# An antibody Fv against a phage tail fiber protein

A glutamate on a surface loop, next to a hydrophobic patch of leucine and isoleucine, was the most distinctive residue of this site on the phage tail fiber protein from Bosea sp. Root670. All structures and binding outcomes described here were computed, not measured.

Target sequence: MANLTSYARKKLGDHLVGHAAWTMPSPVYLALFTADPGLSGSFAAEVAGGDYARVNISAALSDADPTSGLIVNSTIITFPTPSASWGVVSHVGLCDAAAAGNLLTRQPLSVARLISSGDPFMLLEGQIQFSFA

Starting Fv: VH: DVQLQESGPSLVKPSQTLSLTCSVTGDVKSIKVWSWIRKFPGNRLEYMGYVADDGTTKYNPSLKSRISITRDTSKNQYYLDLNSVTTEDTATYYCANHPLDYWGQGTLVTVSA VL: DIVLTQSPATLSVTPGNSVSLSCRASQSVKINLHWYQQKSHESPRLLIKAATERMSGIPSRFSGSGSGTDFTLSINSVETEDFGMYFCQQDKNFPYTFGGGTKLEIK

Folding the sequences together gives this model.
């Protein structure tokens, strides 16, 4: 399963084989990172300050495709307007909480982006995808 | 605050290209997606498409290859070109941002011989 | 394309009474449903975004509810300034689509 963290791999694995139930994360949030959070799902490189906040993207995601399992953002995702630089964002990740919580997945952006004060960060339709094959 | 205003011809002949300009003033950098919407006689609204700051475009399939939305960031202007118009393209045309909370005044374009 | 069906097409109301306007989607748009008001000779005005979030400056007599396929715009104690057209719009799936509108008029 590509891009899952250790937390998500264990929860999903135990649930799938009937050993421990995993409650559906709801809502889910998108977080921004200046470096790969890694398999451990570290938040050390998560953007901080400048009015940054994770975005609830539960309504922005498609259902999984019944053949491929692919999930995409079917709507534009807009982050809060930065009041200071957020740095060079290289990765995004799916979280189970608005703050703290667990990182479920992580993935690189196709192109790292410098996010400057006053310039909102947006992801257009299809710019993030989740696959589990 | 952001202000949007459409400009262009009010009368276009069939088979010609309809070209409109959206001029934007105020806090322009806070807006990343620029939309064109039209309202037909009888109050039917149609989302035509958008252009984003990174140049990405997305067009309503109902308009196929007839539509082009472009931008000139040095002038804070966004453009609609609709090719090969017919009388069915008669409508009031609006520019707007995403999430459609700032709209221009609208400009009526009549397609008539 | 996702079809949005608004009902009724016309709603006549005496000022001071309350009304509800319906918008139904042909498939789930989750909460990605927005409400607009358009008065004669004006541009559309966004009232409610994401089914329930009233925009700044919109009177509290306006409220939105629903999710999935069934949505309602409620106007408590209609005022004379509220007459005009109301449209729902979805941005769950491109192309974004609008409903056919409900005309709110004085009885």
């Amino acid at each position: 399963m590509a891009n899952l963290t250790s937390y998500a791999r264990k929860k999903l694995g135990d649930h799938l084989v009937g050993h421990a139930a995993w409650t559906m994360p709801s809502p889910v949030y998108l977080a921004l990172f200046t470096a790969d959070p890694g398999l451990s799902g570290s938040f050390a490189a998560e953007v901080a300050g400048g009015d940054y906040a994770r975005v609830n993207i539960s309504a922005a995601l498609s259902d999984a495709d019944p053949t491929s399992g692919l999930i995409v953002n079917s709507t534009i995702i807009t982050f809060p307007t930065p009041s200071a630089s957020w740095g060079v964002v290289s990765h995004v990740g799916l979280c189970d909480a608005a703050a703290a919580g667990n990182l479920l997945t992580r993935q690189p952006l196709s192109v790292a982006r410098l996010i400057s004060s006053g310039d909102p960060f947006m992801l257009l339709e299809g710019q993030i995808q989740f696959s589990f094959a | 605050d952001v202000q949007l205003q459409e400009s262009g011809p009010s009368l276009v002949k069939p088979s010609q290209t309809l070209s409109l300009t959206c001029s934007v003033t105020g806090d322009v950098k806070s807006i990343k997606v620029w939309s064109w919407i039209r309202k037909f006689p009888g109050n039917r609204l149609e989302y035509m498409g958008y252009v984003a700051d990174d140049g990405t475009t997305k067009y309503n399939p109902s308009l196929k290859s007839r539509i082009s939305i472009t931008r000139d960031t040095s002038k804070n202007q966004y453009y609609l070109d609709l090719n090969s118009v017919t009388t069915e393209d008669t409508a009031t045309y609006y520019c707007a941002n995403h999430p459609l909370d700032y709209w221009g005044q609208g400009t009526l374009v009549t397609v008539s011989a | 394309d996702i079809v949005l069906t608004q009902s009724p097409a016309t709603l006549s109301v005496t000022p001071g009474n309350s009304v509800s306007l319906s918008c139904r989607a042909s498939q789930s748009v989750k909460i990605n449903l927005h409400w607009y008001q358009q008065k004669s000779h004006e541009s559309p005005r966004l009232l409610i975004k994401a089914a329930t979030e009233r925009m700044s400056g919109i009177p509290s007599r306006f409220s939105g509810s629903g999710s999935g396929t069934d949505f309602t715009l409620s106007i408590n104690s209609v005022e004379t300034e509220d007459f005009g057209m109301y449209f729902c719009q979805q941005d769950k799936n491109f192309p974004y689509t609008f409903g056919g509108g409900t005309k709110l008029e004085i009885k």

Numbering runs sequentially along each chain. Binder residues are marked VH or VL, and unmarked residues belong to the target. Each step was built on the current lead, initially the starting Fv, and compared with it.

## Glu125 and the backbone near Ala59

Step 1 combined VH Ser30Glu and Lys58Arg with VL Lys92Asn and Tyr96Lys, and computed binding went down sharply. VH Lys58 had formed a salt bridge with Glu125, and VL Tyr96 had hydrogen-bonded to it. VL Lys92 had hydrogen-bonded to Ser74 and the backbone of Ala59 and Leu61, while VH Ser30 lay at the fringe. The variant could not be placed reliably, so its contacts were unknown.

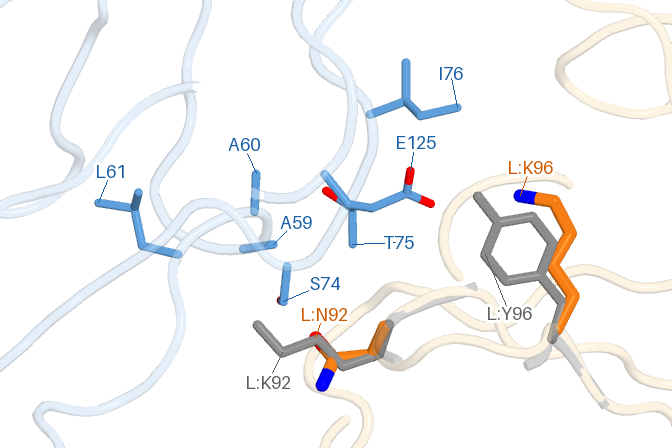
VL Lys92Asn and Tyr96Lys on the earlier pose near Ala59, Ser74 and Glu125, with old side chains gray, new ones orange and target residues blue. Each close-up shows one of several predicted models, with close polar atoms joined by dashes; the discussion ignores those that don't recur across predictions.

In step 2, VL Lys92Phe and Tyr96Lys were predicted to be severely damaging, again leaving no dependable pose. A phenyl ring cannot replace lysine's hydrogen bonds. Lysine at VL 96 complemented Glu125 in charge, but may have lacked the shape needed there.

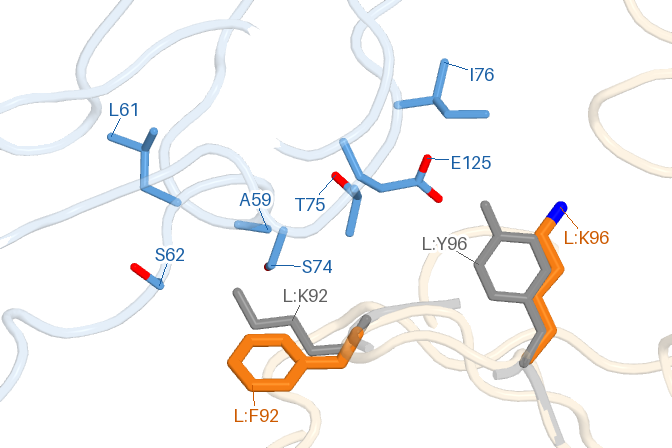
VL Lys92Phe and Tyr96Lys on the earlier pose near Leu61, Ser74 and Glu125.

Step 3 paired VH Lys32His with VL Lys92Arg, and computed binding went down. VH His32 still lay against Pro120 and Met122 and bonded to the Pro120 backbone, but the salt bridge to Asp119 became a hydrogen bond, plausibly because histidine is mostly neutral. VL Arg92 kept the backbone bonds to Ala59 and Leu61 while losing Ser74.

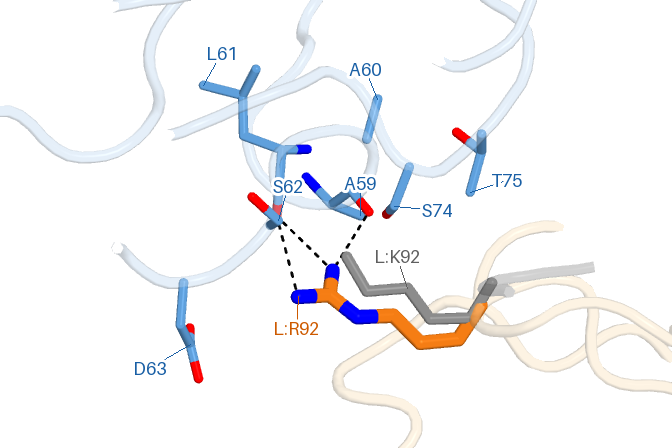
VL Lys92Arg beside Ala59, Leu61 and Ser74.

VH Lys58Arg with VL Lys92Arg, in step 4, was predicted to be advantageous and became the current lead. VH Arg58 preserved the Glu125 salt bridge, perhaps with better geometry from its broad guanidinium group. VL Arg92 made the same contacts as in step 3, suggesting that the earlier setback lay with VH His32.

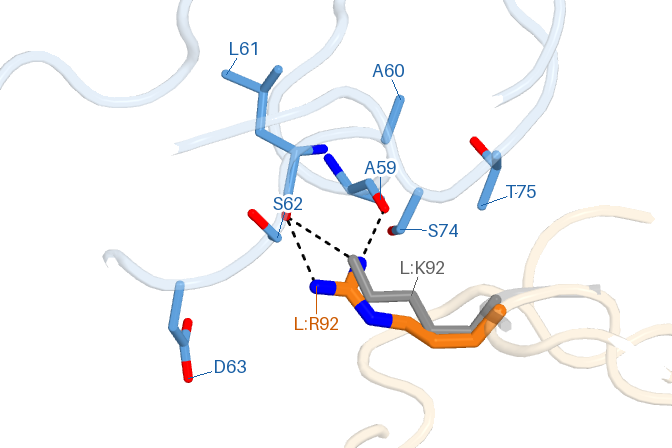
VL Lys92Arg with Ala59, Leu61, Asp63 and Ser74.

## Asp119, Ile76 and their neighbors

With VH Lys32Arg and His98Tyr in step 5, computed binding went down. VH Tyr98 rested on Ile76 as histidine had. VH Arg32 gained a bond to the Pro120 backbone, but lost the Asp119 salt bridge and approached the like-charged Arg113, a possible source of repulsion. VH Lys29 also let go of Ser117 and Gly118.

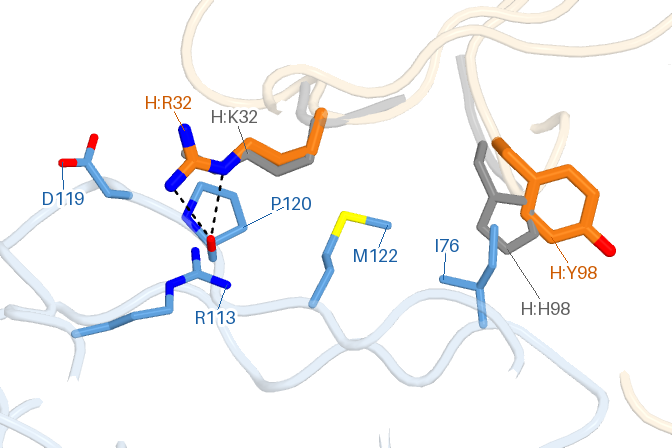
VH Lys32Arg and His98Tyr near Ile76, Arg113, Asp119 and Pro120.

Step 6, VL Asn32Val and Asn93Lys, was predicted to be tolerated, with binding about unchanged, and was not carried forward. VL Val32 kept the packing against Ala59 and added Thr75, while VL 93 made no lasting contact before or after. VL Lys30 reached Ala59 and VL Arg92 bonded to Ser74, but VH Val33 left Met122.

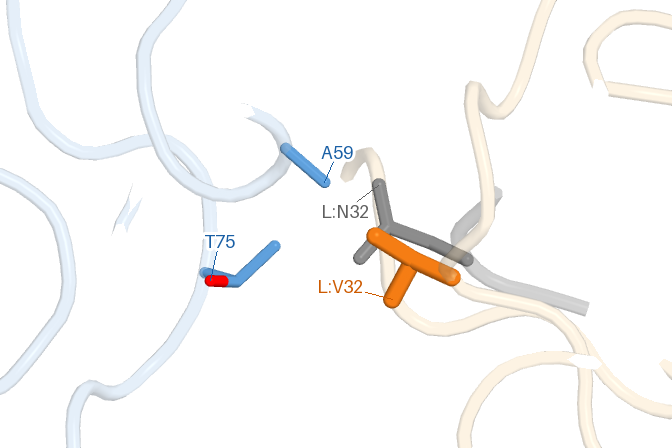
VL Asn32Val beside Ala59 and Thr75.

VH Lys32Asn and VL Asn32Thr were predicted to be damaging in step 7. Neutral VH Asn32 stayed against Pro120 and Met122 and bonded to the Pro120 backbone, yet gave up the Asp119 salt bridge, as histidine had. VL Thr32 only grazed Ala59 and Thr75, and VH Lys29 lost its bond to the Ser117 backbone.

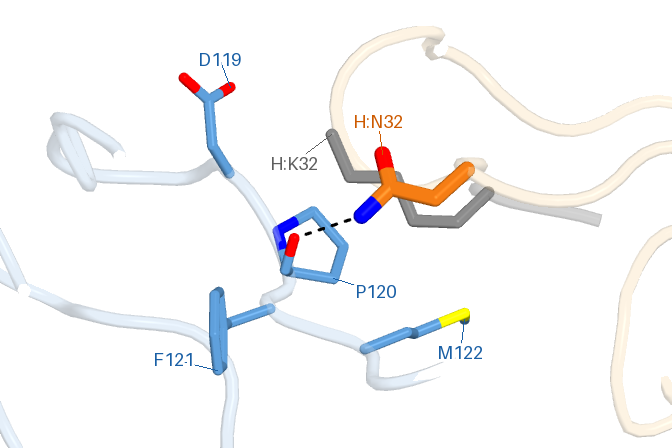
VH Lys32Asn beside Asp119, Pro120 and Met122.

Step 8 introduced VH His98Met and VL Ile31Tyr, and computed binding went down. Methionine maintained the contact with Ile76, but VL Tyr31 hardly reached Ala59, where the compact isoleucine had packed. That looser fit may have contributed, as may the loss of the bond from VH Lys29 to Ser117.

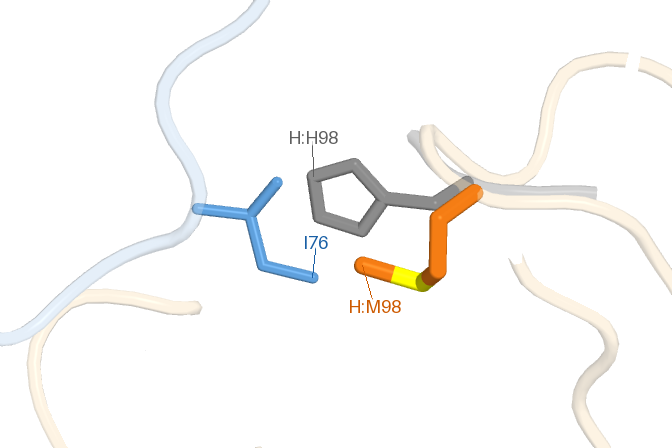
VH His98Met beside Ile76.

## Around Leu124 and Glu125

In step 9, VH Ser30Asp and Tyr50Phe sent computed binding steeply down, and no credible complex emerged. VH Tyr50 had packed against Ile76 and Glu125 and hydrogen-bonded to the glutamate, which phenylalanine cannot do. VH Asp30 also brought negative charge toward the loop carrying Asp119, so either substitution could have been responsible.

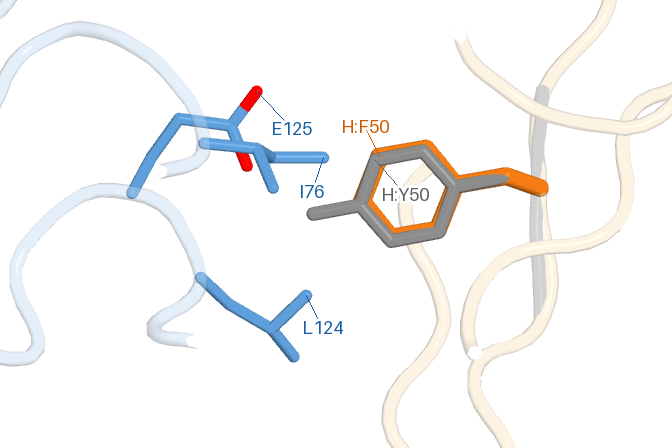
VH Tyr50Phe on the earlier pose near Ile76, Leu124 and Glu125.

Step 10 joined VH Ser30Ala and Ala52Leu to VL Arg92Lys and Tyr96Leu, a set predicted to be heavily damaging. Without a trustworthy pose, the cause could only be inferred. Lysine had served at VL 92 originally, so likelier problems were the missing VL Tyr96 hydroxyl at Glu125 and crowding where the small VH Ala52 had met Leu124.

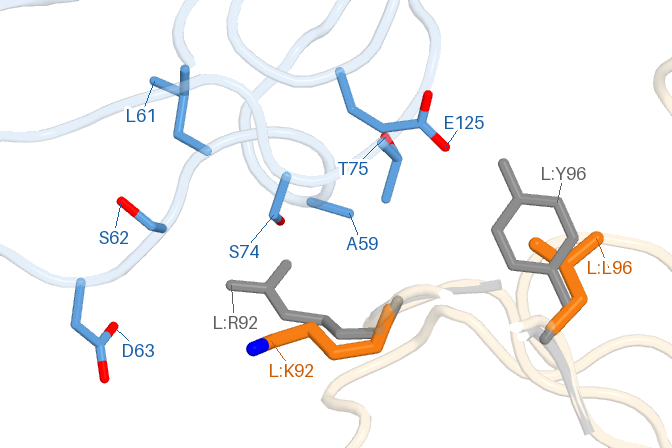
VL Arg92Lys and Tyr96Leu on the earlier pose near Ala59, Leu61 and Glu125.

Computed binding went far down in step 11, with VH Tyr50Pro, Ala52Met and Arg58Gln and VL Tyr96Phe. The placement was uncertain, but these substitutions removed both tyrosine hydroxyls and the positive charge that had held Glu125. Proline could also have distorted its strand, and methionine could have crowded Leu124.

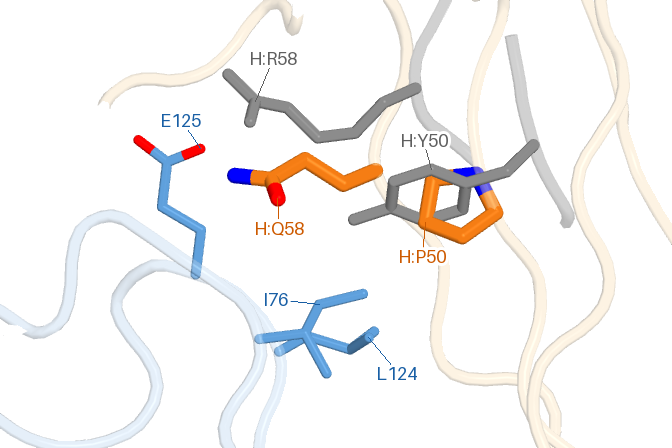
VH Arg58Gln and Tyr50Pro with Ile76, Leu124 and Glu125.

## Thr75 and the surrounding loops

Step 12 brought together VH Lys32Arg and VL Asp91Tyr, and computed binding went up, making this the current lead. VL Tyr91 packed against Thr75, which the short aspartate had only brushed. Unlike in step 5, VH Arg32 kept the Asp119 salt bridge while adding the Pro120 backbone bond, so its behavior seemed to depend on context. Either gain could have outweighed the lost contact between VH Val33 and Met122.

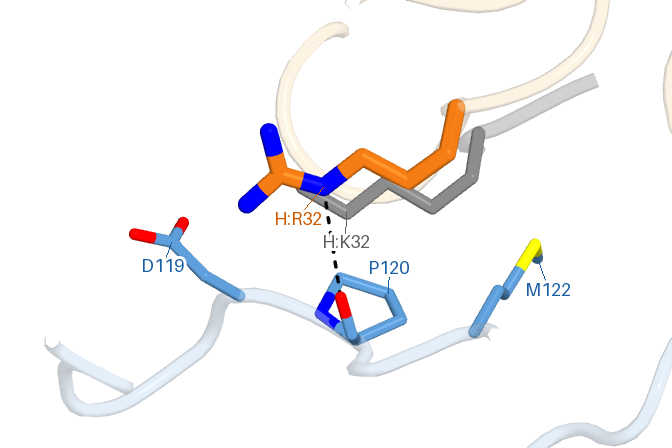
VH Lys32Arg beside Asp119, Pro120 and Met122.

VL Tyr91Phe and Tyr96Val, in step 13, were predicted to be very damaging and gave no reliable binding mode. Phenylalanine retained a ring that could in principle cover Thr75. Valine had neither the reach nor the hydroxyl to bond with Glu125, making it the stronger suspect.

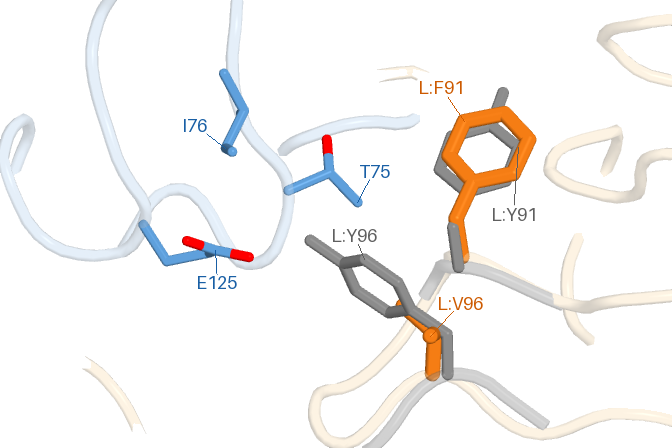
VL Tyr91Phe and Tyr96Val with Thr75, Ile76 and Glu125.

For step 14, VH Val33Ser and His98Met with VL Asn32Lys and Tyr91Asn drove computed binding a long way down. VH Val33 and His98 had flanked Ile76, VL Asn32 had bonded to the Ala59 backbone, and VL Tyr91 had covered Thr75. No pose was convincing, but the small polar replacements at VH 33 and VL 91 may have stripped away useful packing.

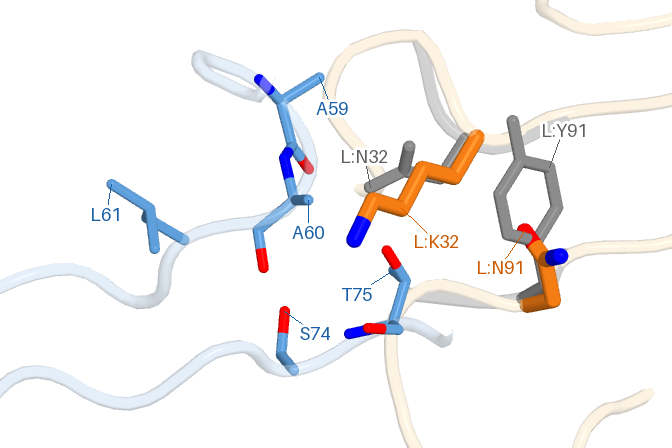
VL Asn32Lys and Tyr91Asn on the earlier pose near Ala59 and Thr75.

Step 15 comprised VH Lys29His, Trp34Val and His98Tyr and VL Phe94Asn, which were predicted to be advantageous and entered the current lead. VH 29 remained peripheral near Asp119, VH Tyr98 kept the contact with Ile76, and VH 34 and VL 94 had no stable target contact in either form. VL Asn32 newly packed against Thr75, but such modest changes did not clearly explain the gain.

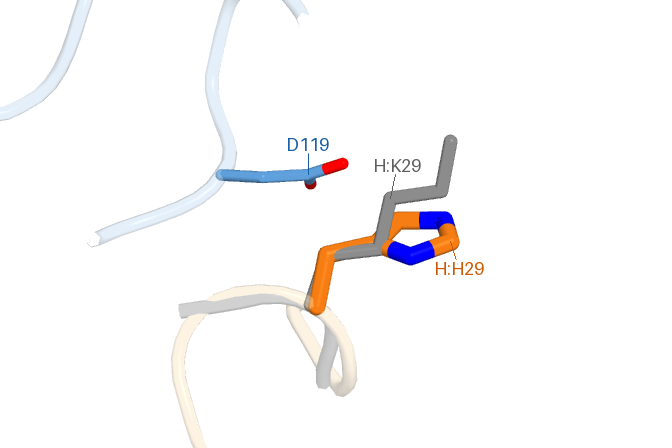
VH Lys29His near Asp119.

In step 16, VH Tyr50Gly and Ala52Leu with VL Arg92Trp and Tyr96Trp were predicted to be severely damaging, and the pose was unresolved. Glycine removed the side chain that had spanned Ile76, Leu124 and Glu125, and leucine added bulk beside Leu124. The tryptophans probably could not reproduce the hydrogen bonds of VL Arg92 to the target backbone and VL Tyr96 to Glu125.

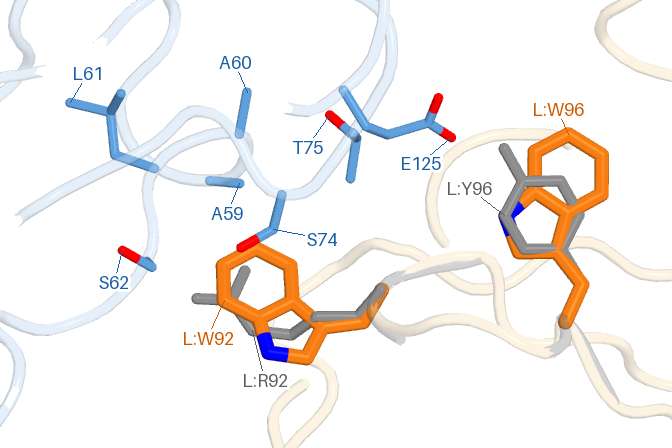
VL Arg92Trp and Tyr96Trp on the earlier pose near Ala59, Leu61 and Glu125.

## The whole interface

The best design came from step 15, with a confidently modelled interface and predicted binding far above the start. It carried VH Lys29His, Lys32Arg, Trp34Val, Lys58Arg and His98Tyr, and VL Asp91Tyr, Lys92Arg and Phe94Asn.

Final Fv: VH: DVQLQESGPSLVKPSQTLSLTCSVTGDVHSIRVVSWIRKFPGNRLEYMGYVADDGTTRYNPSLKSRISITRDTSKNQYYLDLNSVTTEDTATYYCANYPLDYWGQGTLVTVSA VL: DIVLTQSPATLSVTPGNSVSLSCRASQSVKINLHWYQQKSHESPRLLIKAATERMSGIPSRFSGSGSGTDFTLSINSVETEDFGMYFCQQYRNNPYTFGGGTKLEIK

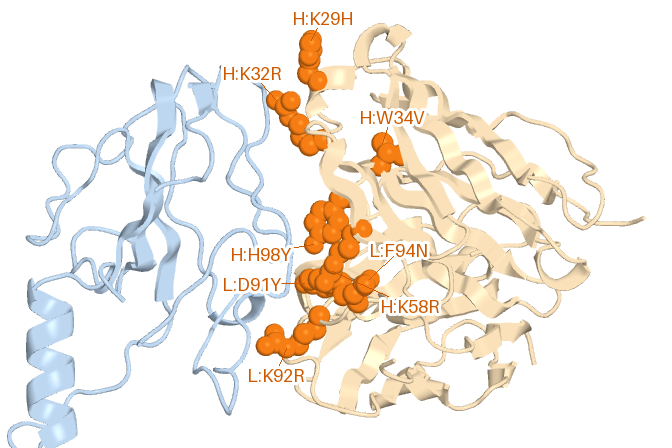
The final complex, with the target pale blue, the binder pale orange and side chains that differ from the start as orange spheres.

The predictions favored surrounding Glu125 with tyrosines at VH 50 and VL 96 and arginine at VH 58. They also favored long, positive side chains at VH 32, for Asp119, and at VL 92, for the Ala59 and Leu61 backbone, with VL Lys30 pairing with Asp63. Packing came from tyrosines at VL 91 and VH 98 against Thr75 and Ile76, VL Ile31 and Asn32 at Ala59, and the small VH Ala52 and Thr56 against Leu124.

The predictions argued against neutralizing VH 32, enlarging VH 52 and, above all, replacing either tyrosine at Glu125. Every variant lacking one of those tyrosines suffered a large drop in computed binding, although each carried other substitutions too.